Side-chain changes in a minibinder against a TRIM71-like protein

The target was the E3 ubiquitin-protein ligase TRIM71-like from Ptychodera flava, possibly a single domain of it. The site comprised several strands and adjoining loops near its N-terminus, together with a short helical turn.

Target sequence: MAVDSTGHNIVVSDHGNRNVRKFDVNGHEKWSTKLPGHFLTGICCDEEDNILVMSYRTGQVLMIRNDGTFAGNLVEGLHHPEGMALTNGKLVVVDGGNNRVKVYQYSRRVDTKDHLKPSSDLYLLRFCRQTL

Starting binder, 64 residues: LTPIDRKFMRDAARSYRKFGRKDDALGKKYDPDSPAGIKEFARVGDQYVASAVQIYMDRVKAKQ

The two are predicted to dock like this:
């Protein structure tokens, strides 16, 4: 689950129903977005409340807009990804099946028409050795 | 991080692992695209969502 930038909403990846759902502080659902054919695992929000969802088997990071609109795939070519985080204007992905940490520049306004390109490709000697 | 935030993160992680184990058990028994599999995975998914929302609402209440 992830809390939005305001702290007033939560987004939940529902693997069993193959959807992402957003709720307010009173537990009321604001929207639900179906993502058929995806094995949803990790989820986080950016500073504009875009939602990033990890699709484990397809090796993708998917984007959903704050209003629940599916925006497409932002990252592809991952292999058994183990986690992701947004920090300091970067998207950091543990690409465990490729034994890499992939780091992408993550701007305020991200468009899925052009997939993110890694700005660096770090071997997992320090970040994932102890968590693998 | 505050003690409330640490509790929230702990409870969220525990819930995610619990329902992950339930999903794994279902995957051994059901084809996720079969009628029975769709139903069982949806039931466990609904349980996880309810758990996650309750953990979040508990955090909101604790911060008031």
């Amino acid at each position: 689950m992830a809390v939005d930038s305001t702290g007033h909403n939560i987004v939940v990846s529902d693997h069993g129903n193959r959807n992402v759902r957003k709720f307010d502080v009173n537990g009321h659902e604001k929207w639900s977005t179906k993502l058929p054919g995806h094995f949803l695992t990790g989820i986080c929000c950016d500073e504009e409340d875009n939602i990033l969802v990890m699709s484990y088997r397809t090796g993708q990071v998917l984007m959903i807009r704050n209003d629940g609109t599916f925006a497409g795939n932002l990252v592809e070519g991952l292999h058994h990804p183990e986690g992701m985080a947004l920090t300091n204007g970067k998207l950091v992905v543990v690409d465990g099946g490729n034994n890499r940490v992939k780091v992408y520049q993550y701007s305020r306004r991200v468009d899925t028409k052009d997939h993110l390109k890694p700005s660096s490709d770090l071997y997992l000697l320090r970040f994932c050795r102890q968590t693998l | 991080l505050t003690p409330i935030d640490r509790k929230f993160m702990r409870d969220a992680a525990r819930s995610y692992r619990k329902f992950g184990r339930k999903d794994d058990a279902l995957g051994k028994k059901y084809d996720p695209d079969s009628p029975a599999g769709i139903k069982e995975f949806a039931r466990v998914g609904d349980q996880y969502v309810a758990s996650a929302v309750q953990i979040y609402m508990d955090r909101v209440k604790a911060k008031q």

All structures and outcomes were computed, and none was confirmed by experiment. Each round changed the reference, the best design so far, and was compared with it. Changed positions always belong to the binder.

Round 1. M to L at position 57 altered a second-helix residue that packed on target N26. The design ranked far lower, and the starting binder remained the reference. L57 still touched N26 and also reached target G27, so the contacts did not explain the drop.

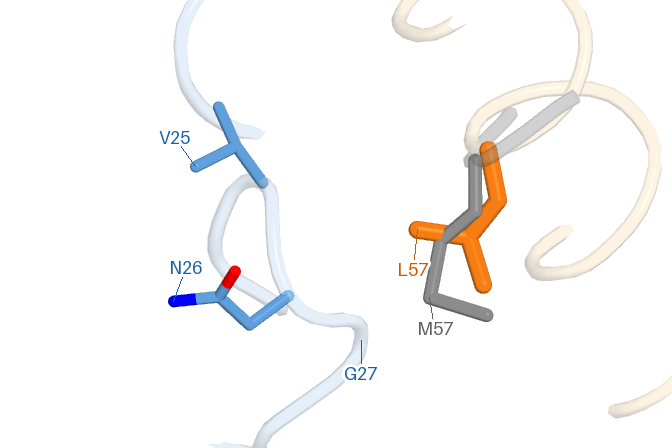
M to L at position 57 beside target V25, N26 and G27, with the old side chain gray, the new one orange and target residues blue. Dashes in these pictures mark polar contacts in a single prediction; the text counts only contacts that most of the models share.

Round 2. V to H at position 49 accompanied Y to Q at position 56, both in the second helix. V49 packed on target D14 and F23. Y56 packed on target V3, N9, I10 and V25 and hydrogen-bonded to the backbone of G7, H8 and N9. The pair was predicted to be very harmful, and no reliable complex emerged. More polar side chains may have suited these largely hydrophobic patches poorly, though neither change was tested alone.

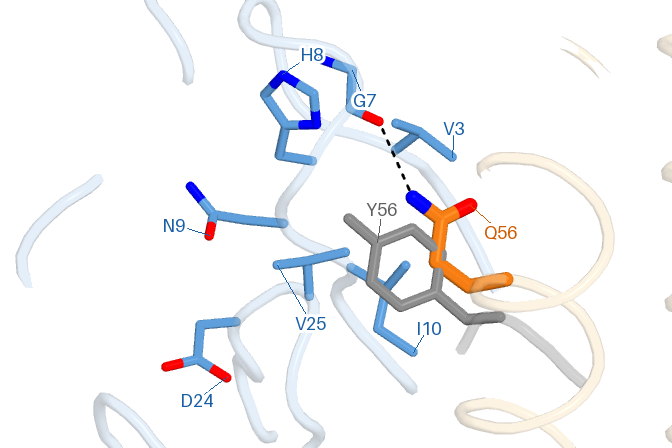
Y to Q at position 56, with target V3, G7 to I10 and V25.

Round 3. D to Y at position 46 was combined with Y to W at position 56. D46 hydrogen-bonded to target N17 near the like-charged D14, while Y56 lay against target V3, N9, I10 and V25. A large predicted loss followed, with the binder's placement left uncertain. Either larger ring could have crowded the interface.

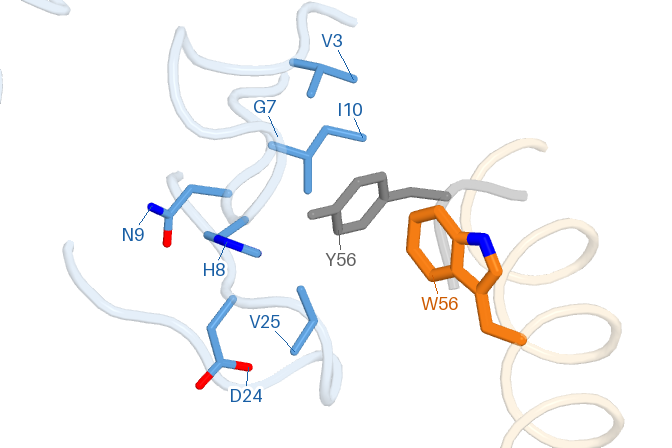
Y to W at position 56, laid onto the earlier design's pose, with target V3, G7 to I10 and V25.

Round 4. V to L at position 60 lengthened a side chain that rested on target V25, late in the second helix. This ranked far lower. L60 kept that contact, but binder Y56 lost its own with V25, suggesting that the extra length disturbed the neighbouring packing.

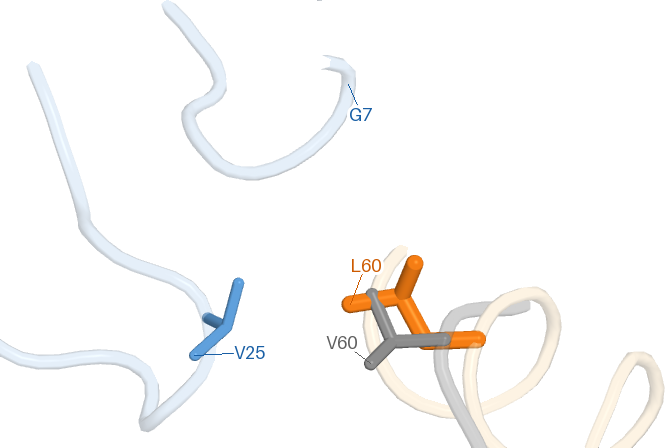
V to L at position 60, with target G7 and V25.

Round 5. F to L at position 41 replaced a second-helix ring that only grazed target G16. The change was predicted to be strongly harmful, and the binder could not be placed with confidence. So slight an original contact offered little explanation.

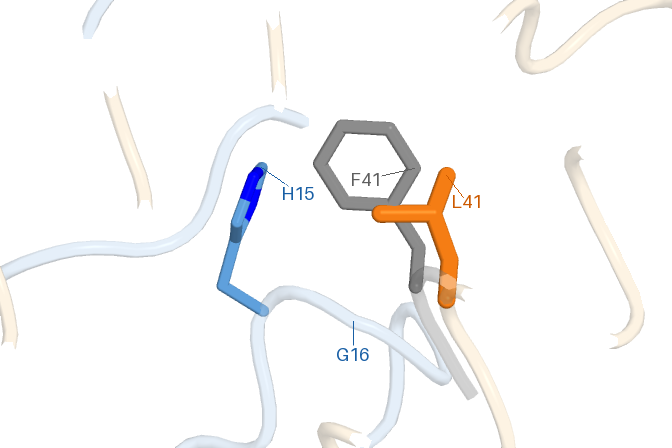
F to L at position 41, laid onto the earlier design's pose, with target H15 and G16.

Round 6. F to Y at position 41 was paired with M to L at position 57. F41 brushed target G16, and M57 lay on target N26. The design ranked higher and became the reference, carrying both changes forward. Y41 packed more fully on G16, and L57 covered N26 and target G27. Since L57 alone had fared badly, Y41 appeared to matter in this background, perhaps by seating the helix better.

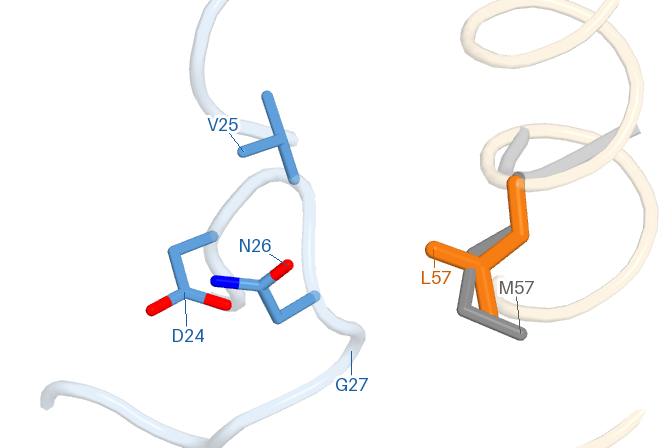
M to L at position 57, with target D24 to G27.

Round 7. G to D at position 45 came with A to Q at position 52, both in the second helix. G45 lightly touched target D14, G16 and N17, and A52 packed on target M1 and V12. The result was a large predicted loss, with no dependable pose. Both sites may have lacked room, and D45 would also have brought negative charge near target D14.

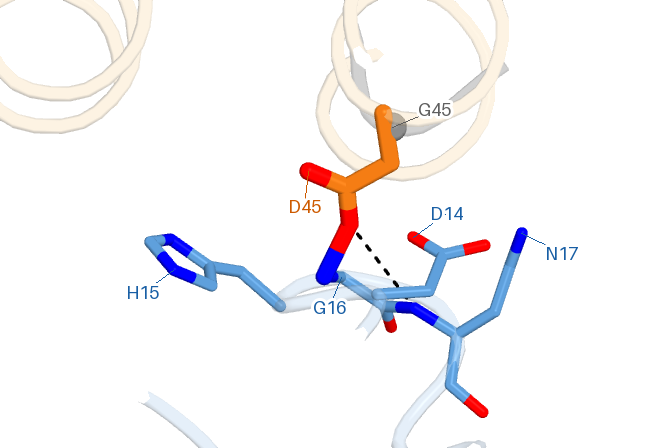
G to D at position 45, with target D14 to N17.

Round 8. Y to F at position 56 removed the hydroxyl from the residue that packed on target V3, N9, I10 and V25 and hydrogen-bonded to the G7 to N9 backbone. It was predicted to be helpful and was adopted. F56 gave up those bonds but kept the packing and extended it to target H8, while binder Y48 gained a hydrogen bond to the backbone of target M1. The ring's fit apparently mattered more than the hydroxyl, whose bonds may not have repaid the cost of shedding water.

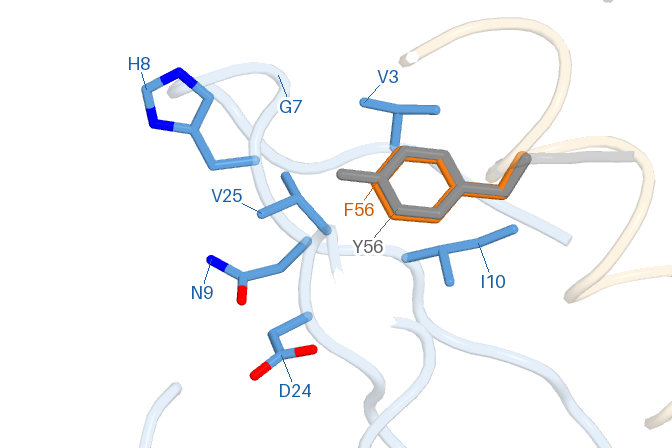
Y to F at position 56, with target V3, G7 to I10 and V25.

Round 9. D to Y at position 23 changed a first-helix residue that packed on and hydrogen-bonded to target H15. A predicted gain made this the new reference. Y23 packed on H15 and target G16 and hydrogen-bonded to the G16 backbone, although binder Y48 lost its bond to target M1. The ring probably covered this turn better than the short carboxylate, since glycine leaves its backbone accessible.

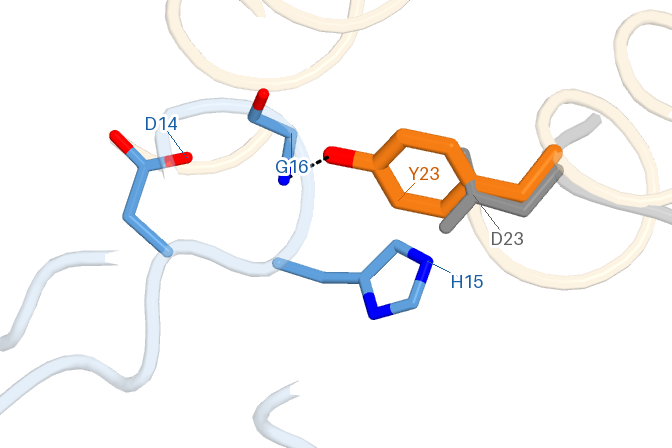
D to Y at position 23, with target D14, H15 and G16.

Round 10. A to L at position 12 and A to H at position 13 were made together in the first helix. A12 packed on target M1, whereas A13 had no consistent target contact. The pair ranked lower. L12 still touched M1 and H13 found no steady partner, but binder I55 lost its contact with M1. Added bulk may have shifted the methionine.

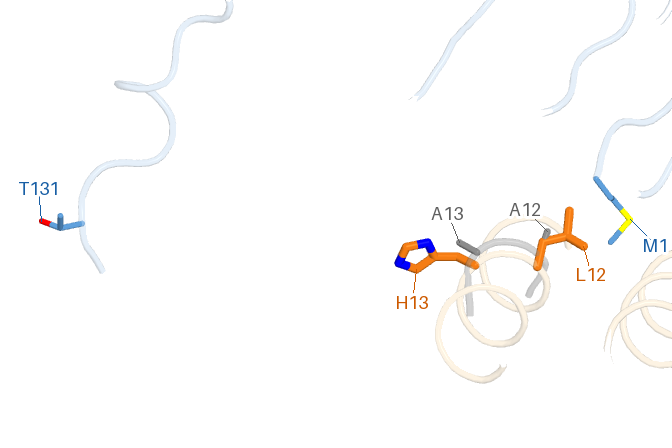
A to L at position 12 and A to H at position 13, with target M1 and T131.

Round 11. Y to F at position 41 restored the starting residue where tyrosine now packed on target H15 and G16. This was predicted to be harmless, and the reference kept Y41. F41 touched only G16. The hydroxyl thus seemed dispensable by this stage, possibly because binder Y23 also covered the turn.

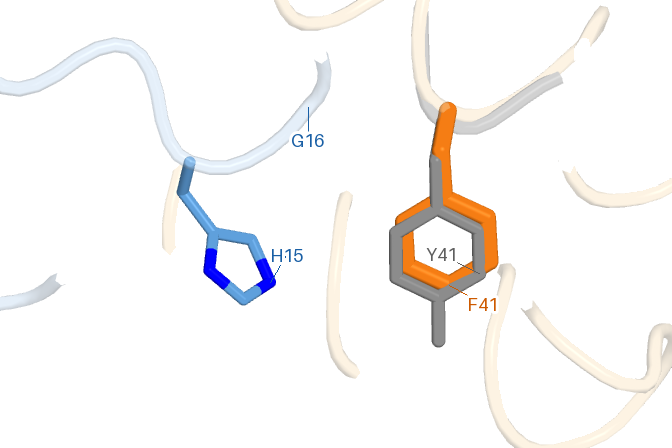
Y to F at position 41, with target H15 and G16.

Round 12. A to Y at position 12 enlarged the methyl group resting on target M1. The change was predicted to be harmful. Y12 packed on M1 and hydrogen-bonded to its backbone, but binder A52 no longer touched M1. As in round 10, a larger residue here seemed to cost the second helix some of its packing.

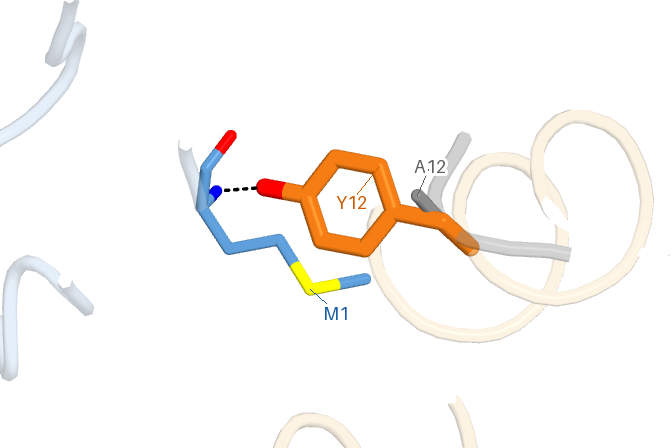
A to Y at position 12, with target M1.

Round 13. G to R at position 45 added a long, positive side chain where the helix skimmed target D14, G16 and N17. The design ranked far lower and yielded no credible pose. With both charges now tried, the aspartate only within a pair, lack of space was the simplest shared explanation.

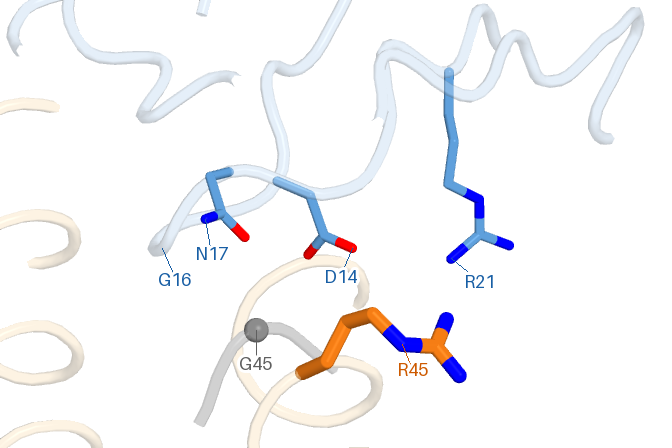
G to R at position 45, with target D14, G16, N17 and R21.

Round 14. Y to D at position 41 exchanged the ring on target H15 and G16 for a carboxylate. The ranking was essentially unchanged, and Y41 stayed. D41 touched G16 and formed a salt bridge with target R18, while binder D33 lost its bridge to R18. Binder A42 traded its backbone hydrogen bond to target N17 for one to the G16 backbone. These exchanges probably cancelled out.

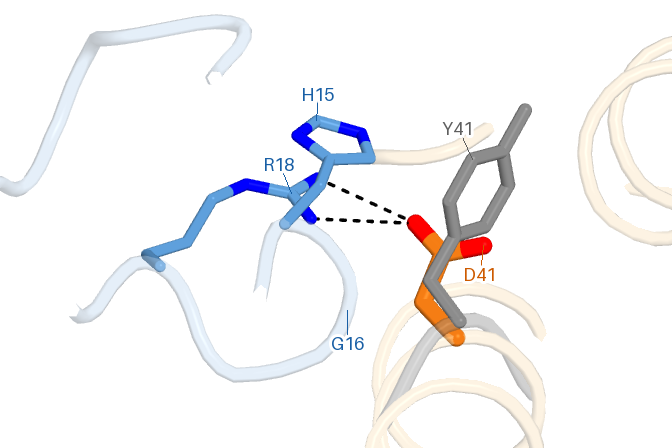
Y to D at position 41, with target H15, G16 and R18.

Round 15. D to E at position 46 was joined by Y to I at position 48. D46 hydrogen-bonded to target N17 near D14, and Y48, also in the second helix, packed on target V12. The predicted loss was large. E46 reached a salt bridge with target R21 but lost the N17 bond and remained near D14, while I48 made no lasting contact. The new bridge apparently could not offset what was lost, though the cost could not be assigned to either change.

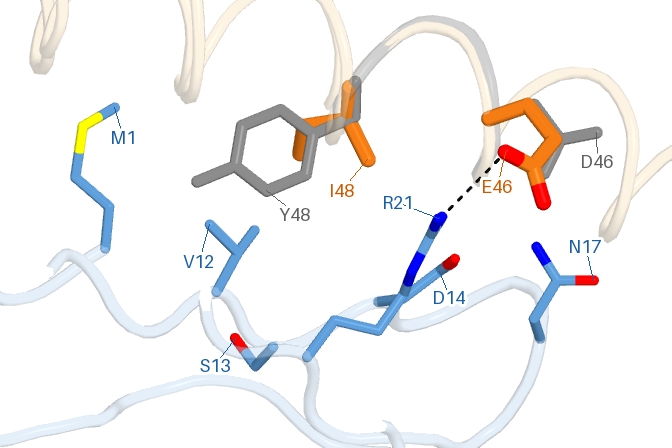
D to E at position 46 and Y to I at position 48, with target M1, V12, D14, N17 and R21.

Round 16. Y to L at position 23 was made alongside F to Y at position 56. Y23 engaged target H15 and G16, and F56 packed on target V3, H8 to I10 and V25. This combination ranked lower. L23 touched only H15, Y56 regained its hydrogen bonds to the target backbone, and binder I55 left target M1. The result agreed with rounds 8 and 9 but did not separate the two effects.

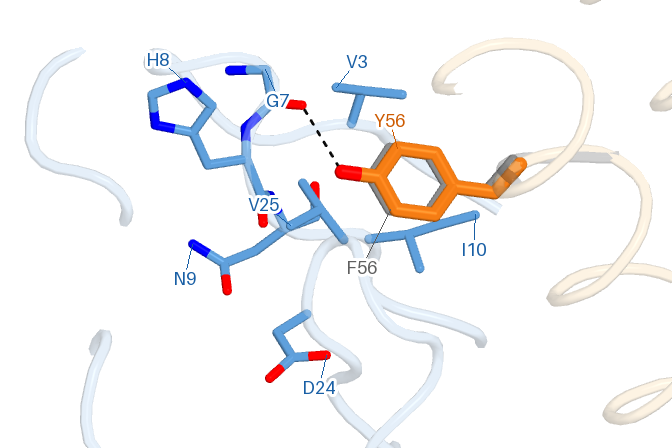
F to Y at position 56, with target V3, G7 to I10 and V25.

Round 17. L to M at position 57 reverted a residue that now packed on target V25, N26 and G27. The predicted effect was neutral, and L57 was retained. M57 touched only N26, and binder I55 lost contact with target M1. Leucine's wider reach thus seemed to add little, and its penalty in round 1 appeared to depend on the surrounding sequence.

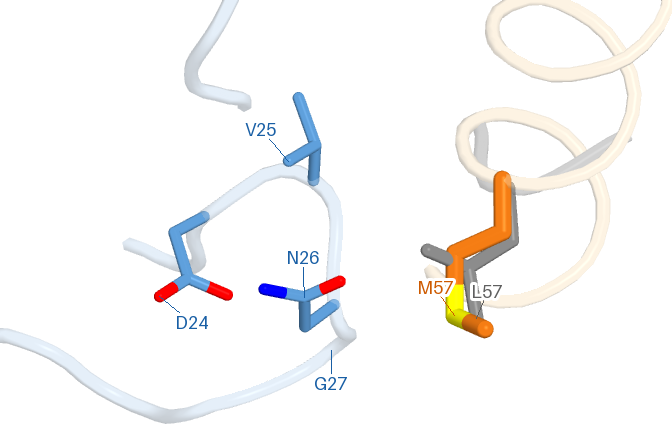
L to M at position 57, with target D24 to G27.

Round 18. A to L at position 12 was coupled with A to R at position 52. Both alanines packed on target M1, and A52 also on target V12. The design ranked far lower. The new residues kept those contacts, but binder F8 and F56 both lost target V3, and binder I55 lost M1. The bulkier pair may have wedged this hydrophobic cluster apart.

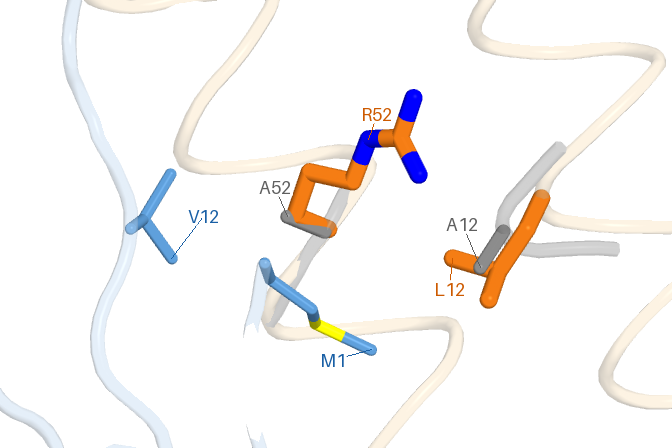
A to R at position 52 and A to L at position 12, with target M1 and V12.

Round 19. D to E at position 33 lengthened a loop residue that formed salt bridges with target R18 and R57. The change was predicted to be harmless and was not carried forward. E33 bridged only to R18, suggesting that the R57 pairing contributed little.

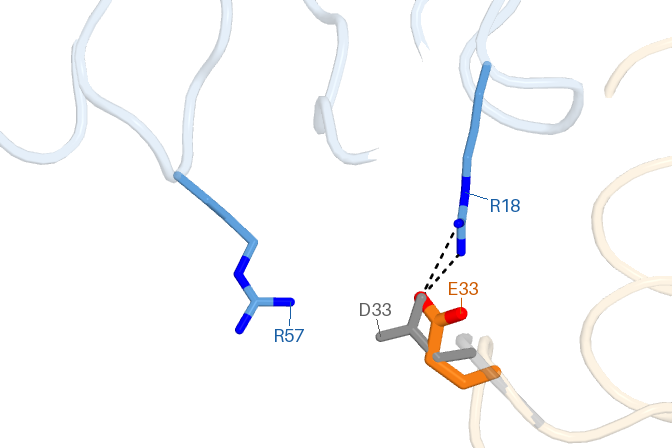
D to E at position 33, with target R18 and R57.

The best design was the reference set in round 9, which ranked far higher than the start and had a confidently predicted interface. It carried D to Y at position 23, F to Y at position 41, Y to F at position 56 and M to L at position 57.

Final binder: LTPIDRKFMRDAARSYRKFGRKYDALGKKYDPDSPAGIKEYARVGDQYVASAVQIFLDRVKAKQ

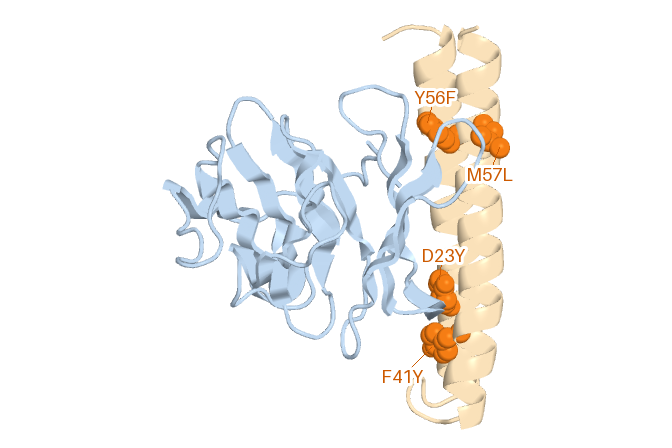
The whole final complex, with the target pale blue, the binder pale orange and side chains that differ from the start as orange spheres.

The predictions favored a close-fitting, largely hydrophobic second helix. Binder F56 was preferred to tyrosine against target V3, H8 to I10 and V25, with the compact V60 beside it. Binder Y48, V49 and V53 covered target V12 and F23, while F8 and I55 packed around target M1, although these positions were changed only in pairs or not at all. At the target's H15 and G16, the predictions favored a tyrosine at binder position 23, offering both packing and a hydrogen bond to backbone.

In the improved background, position 41 accepted Y, F or D, position 57 accepted L or M, and position 33 accepted either acidic residue facing target R18. The predictions favored keeping G45, A12 and A52 small and retaining D46 by target N17, though the evidence for positions 46 and 52 came only from paired changes. They argued against added bulk where the binder already lay close, and against gaining a hydrogen bond or salt bridge at the expense of existing packing.